The target is a bacterial YCII-related domain-containing protein.

Target sequence: MEKLKLIWDFRGPDSEKIALHHEIHLKEYASAKGLNAPLTGVESQSEDFALAYLVVDKDAMKPVRDDLKPHRGQLFT

Starting nanobody, numbered sequentially along the chain: EVQLVESGGGLVQPGGSLRLSCAASGVTFDILFMGWFRQAPGKGREFVATHLSSTTFTRTNYADSVKGRFTISRDNAGNSVYLQMNSLRAEDTAVYYCLFVLISPDPEVGAQLYWGQGTQVTVSS

Nothing here is measured in a laboratory: the structures are computed, and each effect is judged from a prediction of the interface.

The first candidate, T55K/T56S in CDR2, is predicted to improve binding. The nanobody's Ser56 keeps the hydrogen bond that threonine made to target Asp67 and adds a backbone hydrogen bond to target Lys33, while position 55 has no steady contact before or after. The added bond may explain the gain, although neither swap is tested alone. This candidate becomes the working design.

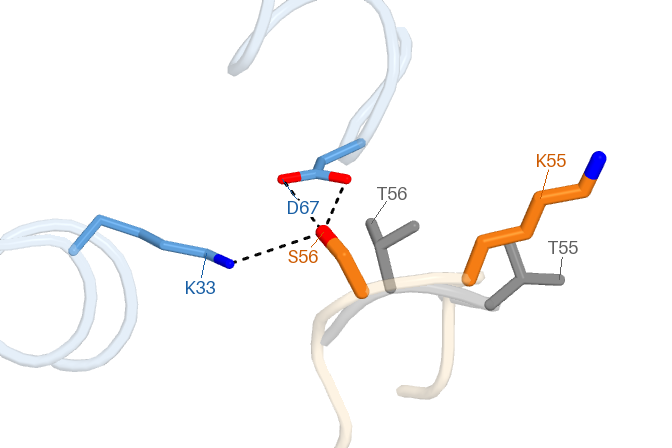
T55K/T56S with target Lys33 and Asp67, showing old side chains in gray, new ones in orange and target residues in blue. The close-ups each come from a single predicted structure, whose polar contacts are dashed; only those that persist from model to model count as bonds in the text.

S54A/V109S leaves predicted binding essentially unchanged. In CDR2, Ser54 rests against target Asp67 and hydrogen-bonds to its backbone, whereas alanine only grazes Asp67 and Leu68. Position 109 in CDR3 stays at the fringe of target Arg11. The serine's bond appears dispensable in this pairing, and neither swap is kept.

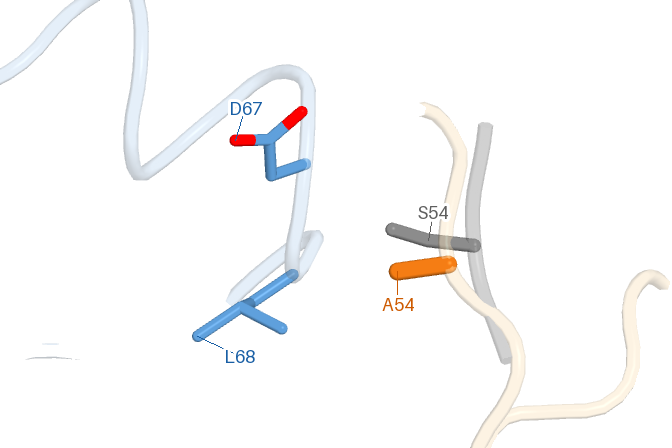
S54A with target Asp67 and Leu68.

S54L is a poorer predicted binder than the working design. Leucine trades the contacts with target Asp67 for packing on Leu68, and the nearby binder residue Ser56 loses its backbone bond to target Lys33. Since alanine was tolerated, the likelier problem is extra bulk that displaces the loop.

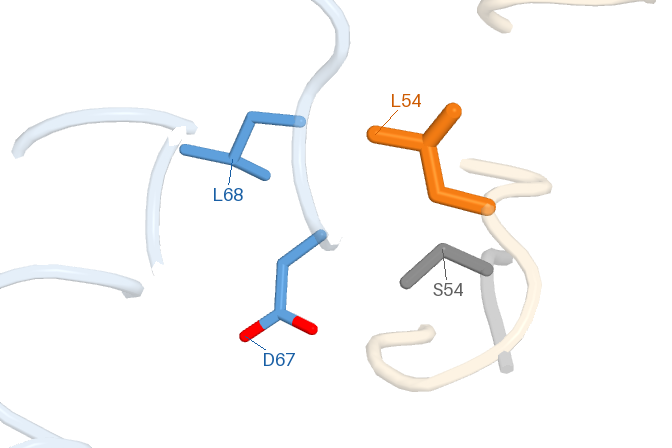
S54L with target Asp67 and Leu68.

L32M/T50M is expected to reduce affinity sharply. In CDR1, Met32 retains leucine's contacts with target Phe10 and His22 and also reaches Trp8. In CDR2, however, Met50 cannot reproduce threonine's hydrogen bond to target His25, and binder Phe33 stops packing on that histidine. Disruption around His25 is a plausible cause, but the cost cannot be assigned to either swap.

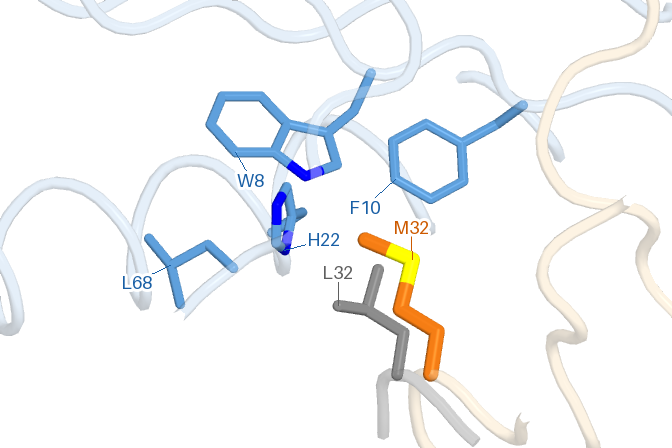
L32M with target Trp8, Phe10, His22 and Leu68.

The CDR3 pair V101F/A111D is strongly disfavored by the calculation. Val101 and Ala111 both lie against target Phe10, and the backbone of Ala111 hydrogen-bonds to Asp9, Arg11 and His71. The candidate has no reliably modelled binding arrangement, so its contacts are unknown. A larger ring could crowd Phe10, and a carboxylate could be poorly placed beside that nonpolar side chain and the acidic Asp9.

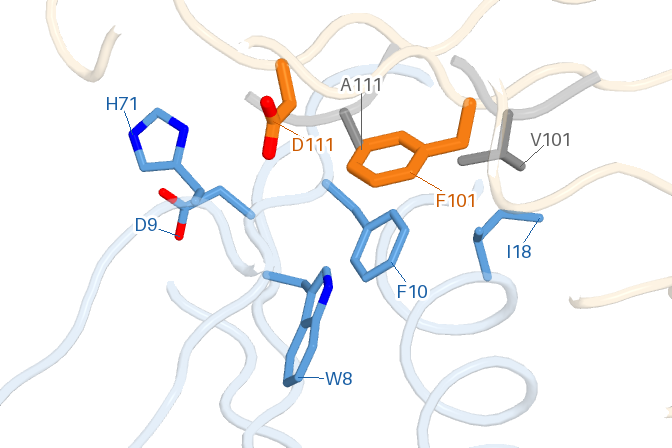
V101F/A111D with target Trp8, Asp9, Phe10, Ile18 and His71.

With L52H/F57H in CDR2, the nanobody is predicted to bind much more weakly. His52 stays against target His25 and adds a hydrogen bond to His22, while His57 keeps phenylalanine's contact with Tyr29 but not with Glu28. Binder Phe33 and Thr50 both lose their hold on target His25. The new polar bond seems a poor exchange for the nonpolar packing and the disturbed neighbors.

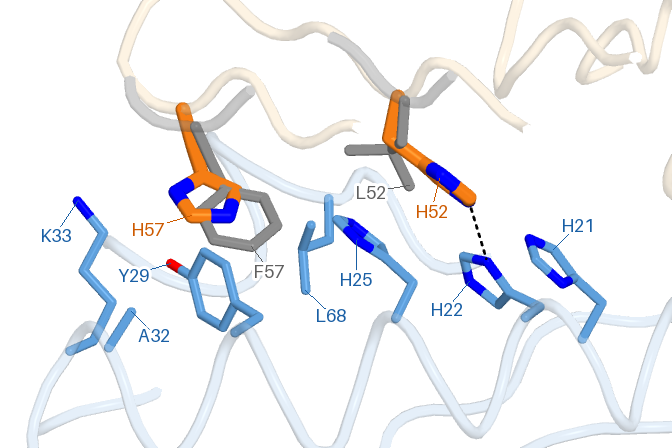
L52H/F57H with target His22, His25, Tyr29 and surrounding residues.

F33Y/F57L is also a far poorer predicted binder. Tyr33 in CDR1 preserves the packing on target Ile18, His22 and His25 and adds a hydrogen bond to the Ile18 backbone. Leu57 touches target Tyr29 but no longer Glu28, and binder Ser56 loses its backbone bond to Lys33. These modest changes do not fully explain so large a drop, though burying a hydroxyl or shrinking residue 57 could contribute.

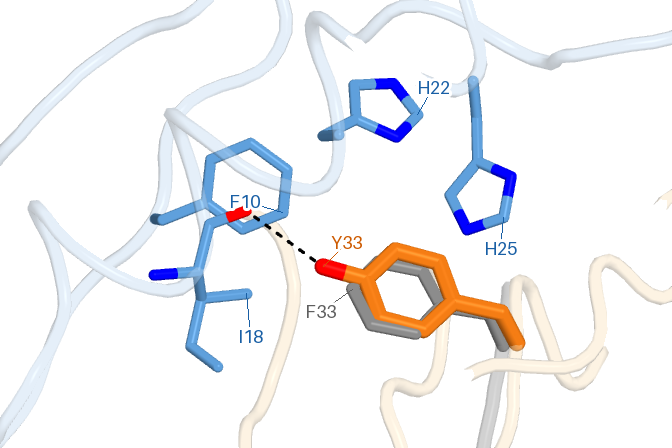
F33Y with target Phe10, Ile18, His22 and His25.

L52K/R59T is predicted to impair binding severely. Lys52 packs on target His25 as leucine did, and Thr59, also in CDR2, replaces arginine's packing on Glu28 with a hydrogen bond while touching His25. In the framework, Asn61 loses its bond to target Glu28 and Trp115 leaves Asp14. The pair may suffer from putting a charge at a hydrophobic position while removing one beside an acidic residue.

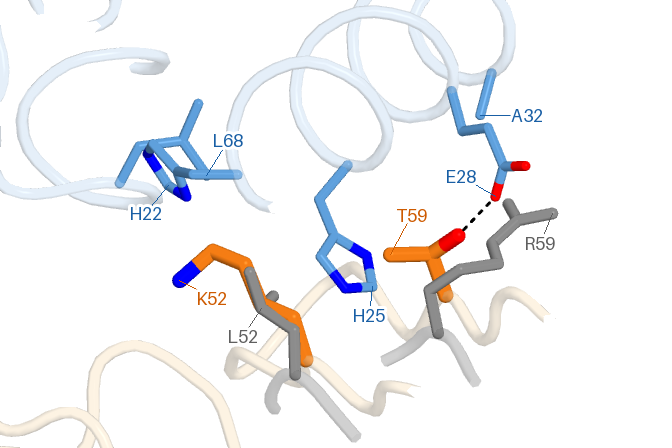
L52K/R59T with target His22, His25, Glu28, Ala32 and Leu68.

The single swap A111P is expected to enhance affinity. Proline gives up alanine's backbone hydrogen bonds to target Asp9, Arg11 and His71, but packs on Trp8 as well as Phe10. Elsewhere, binder Thr50 regains contact with target His21, while Leu32, Phe33 and Phe37 shed some packing. A nonpolar ring against aromatic side chains, perhaps with a stiffer CDR3, apparently outweighs the lost bonds. Pro111 joins the working design.

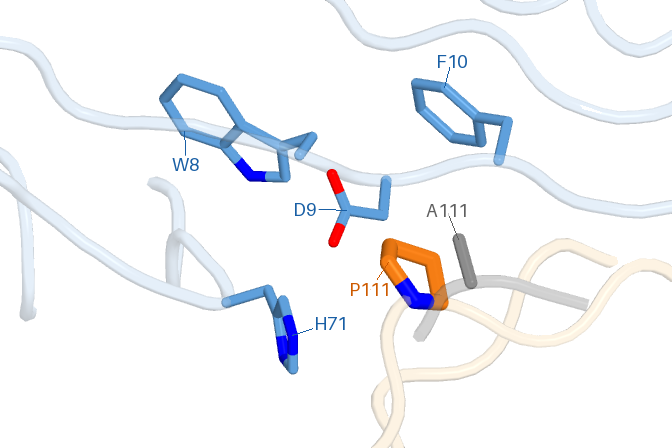
A111P with target Trp8, Asp9, Phe10 and His71.

The calculation strongly disfavors L32N/L113F. In the working design, Leu32 covers target His22 and Leu113 in CDR3 covers Ile18. The candidate cannot be placed on the target with confidence, leaving no new contacts to interpret. Asparagine may be too polar for the first site, or phenylalanine too large for the second.

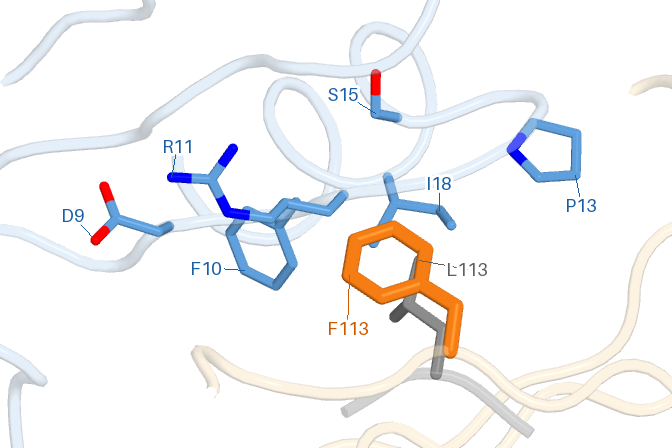
L113F with target Phe10, Ile18 and surrounding residues.

P107I/P111T is predicted to bind far more weakly. Ile107 packs on target His71 and Arg72, where proline only brushed His71. Thr111 hydrogen-bonds to Asp9 and His71 and stays on Phe10, but loses Trp8, and the salt bridge from framework Arg45 to target Asp14 disappears. Extra hydrogen bonds thus bring no net benefit, possibly because removing both prolines loosens CDR3.

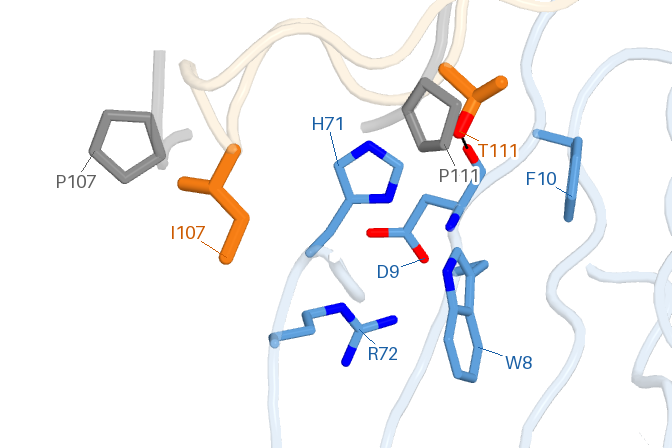
P107I/P111T with target Trp8, Asp9, Phe10, His71 and Arg72.

S54Y is expected to reduce affinity. Tyrosine lies against target Asp67 and Lys69 without serine's hydrogen bond. Around it, binder Asp30 loses its salt bridge to Lys69, Leu52 leaves Leu68, and Ser56 loses its backbone bond to Lys33. As with leucine, a large residue at 54 appears to push neighboring contacts apart.

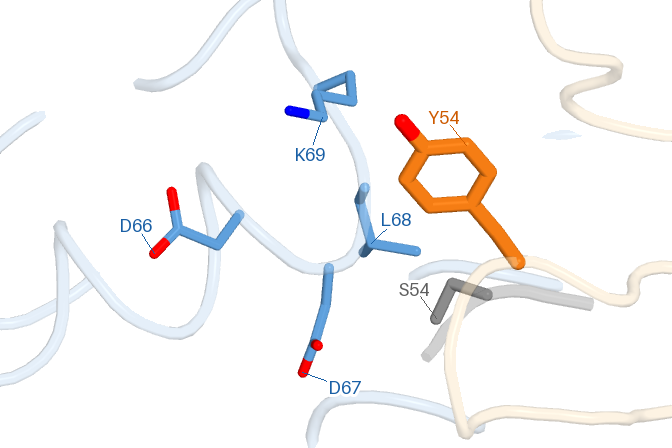
S54Y with target Asp66, Asp67, Leu68 and Lys69.

R59G is disfavored by the calculation. Arg59 only skims target Glu28 and Ala32 in the working design, and glycine is similarly peripheral to His25 and Glu28, so direct contacts explain little. Binder Phe33 shifts from target His25 toward Ile18, and Thr50 leaves His21. Arginine may help through longer-range attraction to Glu28 or by supporting the shape of CDR2.

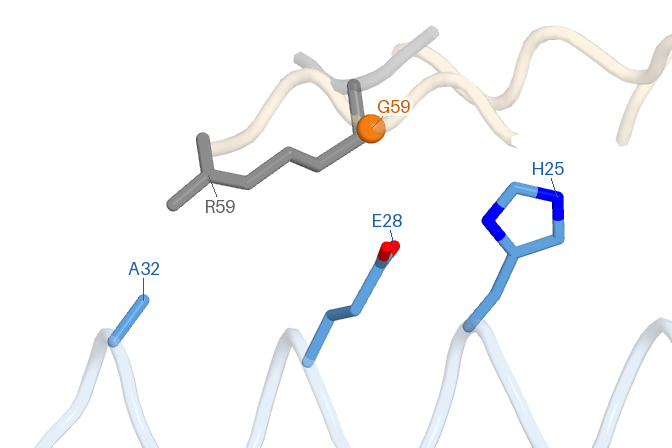
R59G with target His25, Glu28 and Ala32.

L52Y/S54G is predicted to impair binding. Tyr52 packs on target His22 and His25 and hydrogen-bonds to His22, but lacks leucine's contact with Leu68, and Gly54 no longer engages Asp67. Binder Phe33 loses both histidines and Thr50 its bond to His25. The tyrosine may be displacing these neighbors, although a more flexible loop at Gly54 could also be responsible.

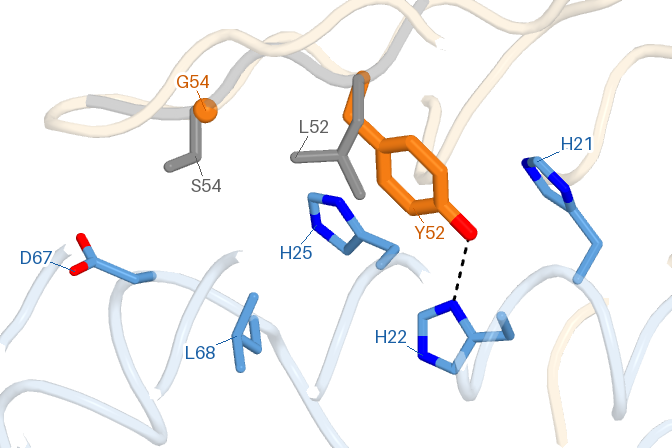
L52Y/S54G with target His21, His22, His25, Asp67 and Leu68.

L52F/S54T, at the same positions, is a better predicted binder. Phe52 keeps target His25 and Leu68 and extends to His22, while Thr54 packs on and hydrogen-bonds to Asp67. Binder Leu32 gains target Trp8 and Phe10, and Thr50 moves from His21 to pack on His25. A nonpolar ring beside a small hydroxyl-bearing residue seems to fill this site without crowding it. The gain belongs to the pair, and both swaps enter the working design.

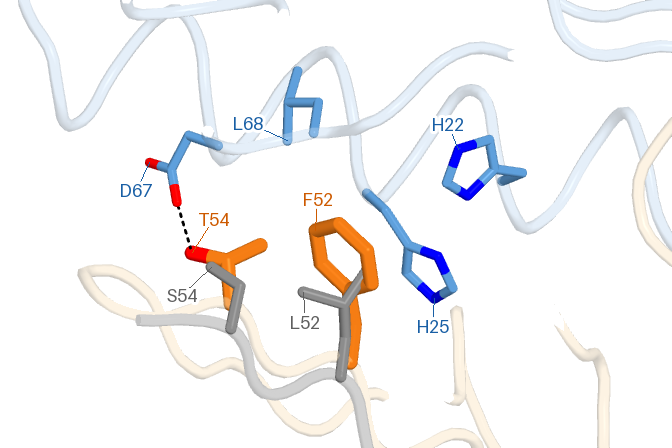
L52F/S54T with target His22, His25, Asp67 and Leu68.

F52G is predicted to weaken binding greatly. Glycine loses all of the ring's packing on target His22, His25 and Leu68. Binder Phe33 and Thr50 also stop packing on His25, and Thr54 loses its bond to Asp67, which a new bond from Asn61 to His25 does not offset. This isolated swap suggests that the side chain at 52 both makes contacts and organizes those around it.

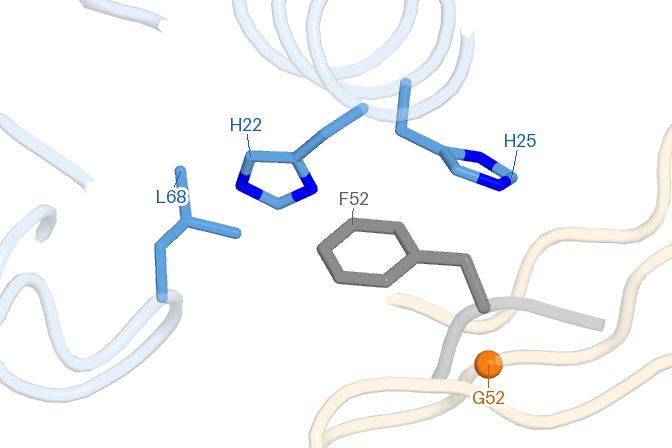
F52G with target His22, His25 and Leu68.

R59S/G110Q is a poorer predicted binder. Ser59 hydrogen-bonds to target His25 and Glu28 in place of arginine's packing on Glu28, and Gln110 in CDR3 packs on and bonds to Arg11, where glycine had little target contact. However, binder Leu32 and Pro111 both lose target Trp8. That loss, or the missing charge at 59, may outweigh the added bonds, and neither swap is kept.

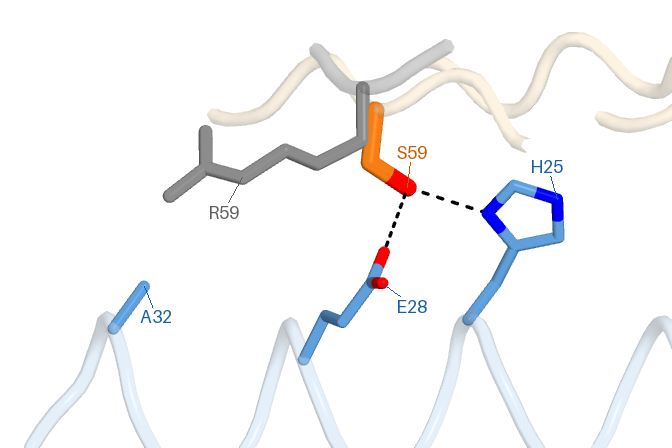
R59S with target His25, Glu28 and Ala32.

The best design overall carries L52F/S54T/T55K/T56S/A111P. Its interface is modelled with confidence, and it is predicted to bind much more tightly than the starting nanobody.

Final sequence: EVQLVESGGGLVQPGGSLRLSCAASGVTFDILFMGWFRQAPGKGREFVATHFSTKSFTRTNYADSVKGRFTISRDNAGNSVYLQMNSLRAEDTAVYYCLFVLISPDPEVGPQLYWGQGTQVTVSS

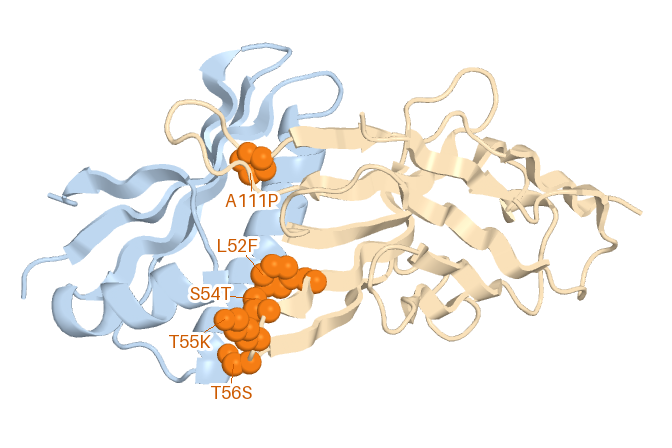
The final complex, with the target in pale blue, the nanobody in pale orange and the side chains that differ from the start as orange spheres.

Against this target, the predictions favor nonpolar packing on two adjoining patches. Target His22, His25 and Leu68 suit phenylalanine at binder position 52, flanked by Phe33 and by the small, hydrogen-bonding Thr50. Target Trp8 and Phe10 suit proline at 111 and leucine at 32. Nearby, binder Phe57 covers target Glu28, Tyr29 and Ala32, and Leu113 joins Phe37, Leu99 and Trp115 on target Ile18.

Around these patches, the calculation favors small hydroxyl-bearing residues at binder positions 54 and 56, facing target Asp67 and Lys33, and retaining Arg59 beside target Glu28. The salt bridges from binder Asp30 to target Lys69 and from binder Arg45 to target Asp14 persist in the best design, though neither is tested directly.

The predictions argue against bulk at 54 and glycine at 52 or 59. Histidine, lysine or tyrosine at 52 and aspartate or threonine at 111 also fare poorly, although each appears only alongside another swap. Added hydrogen bonds are generally not favored when they come at the expense of packing on the target's His25 or Trp8.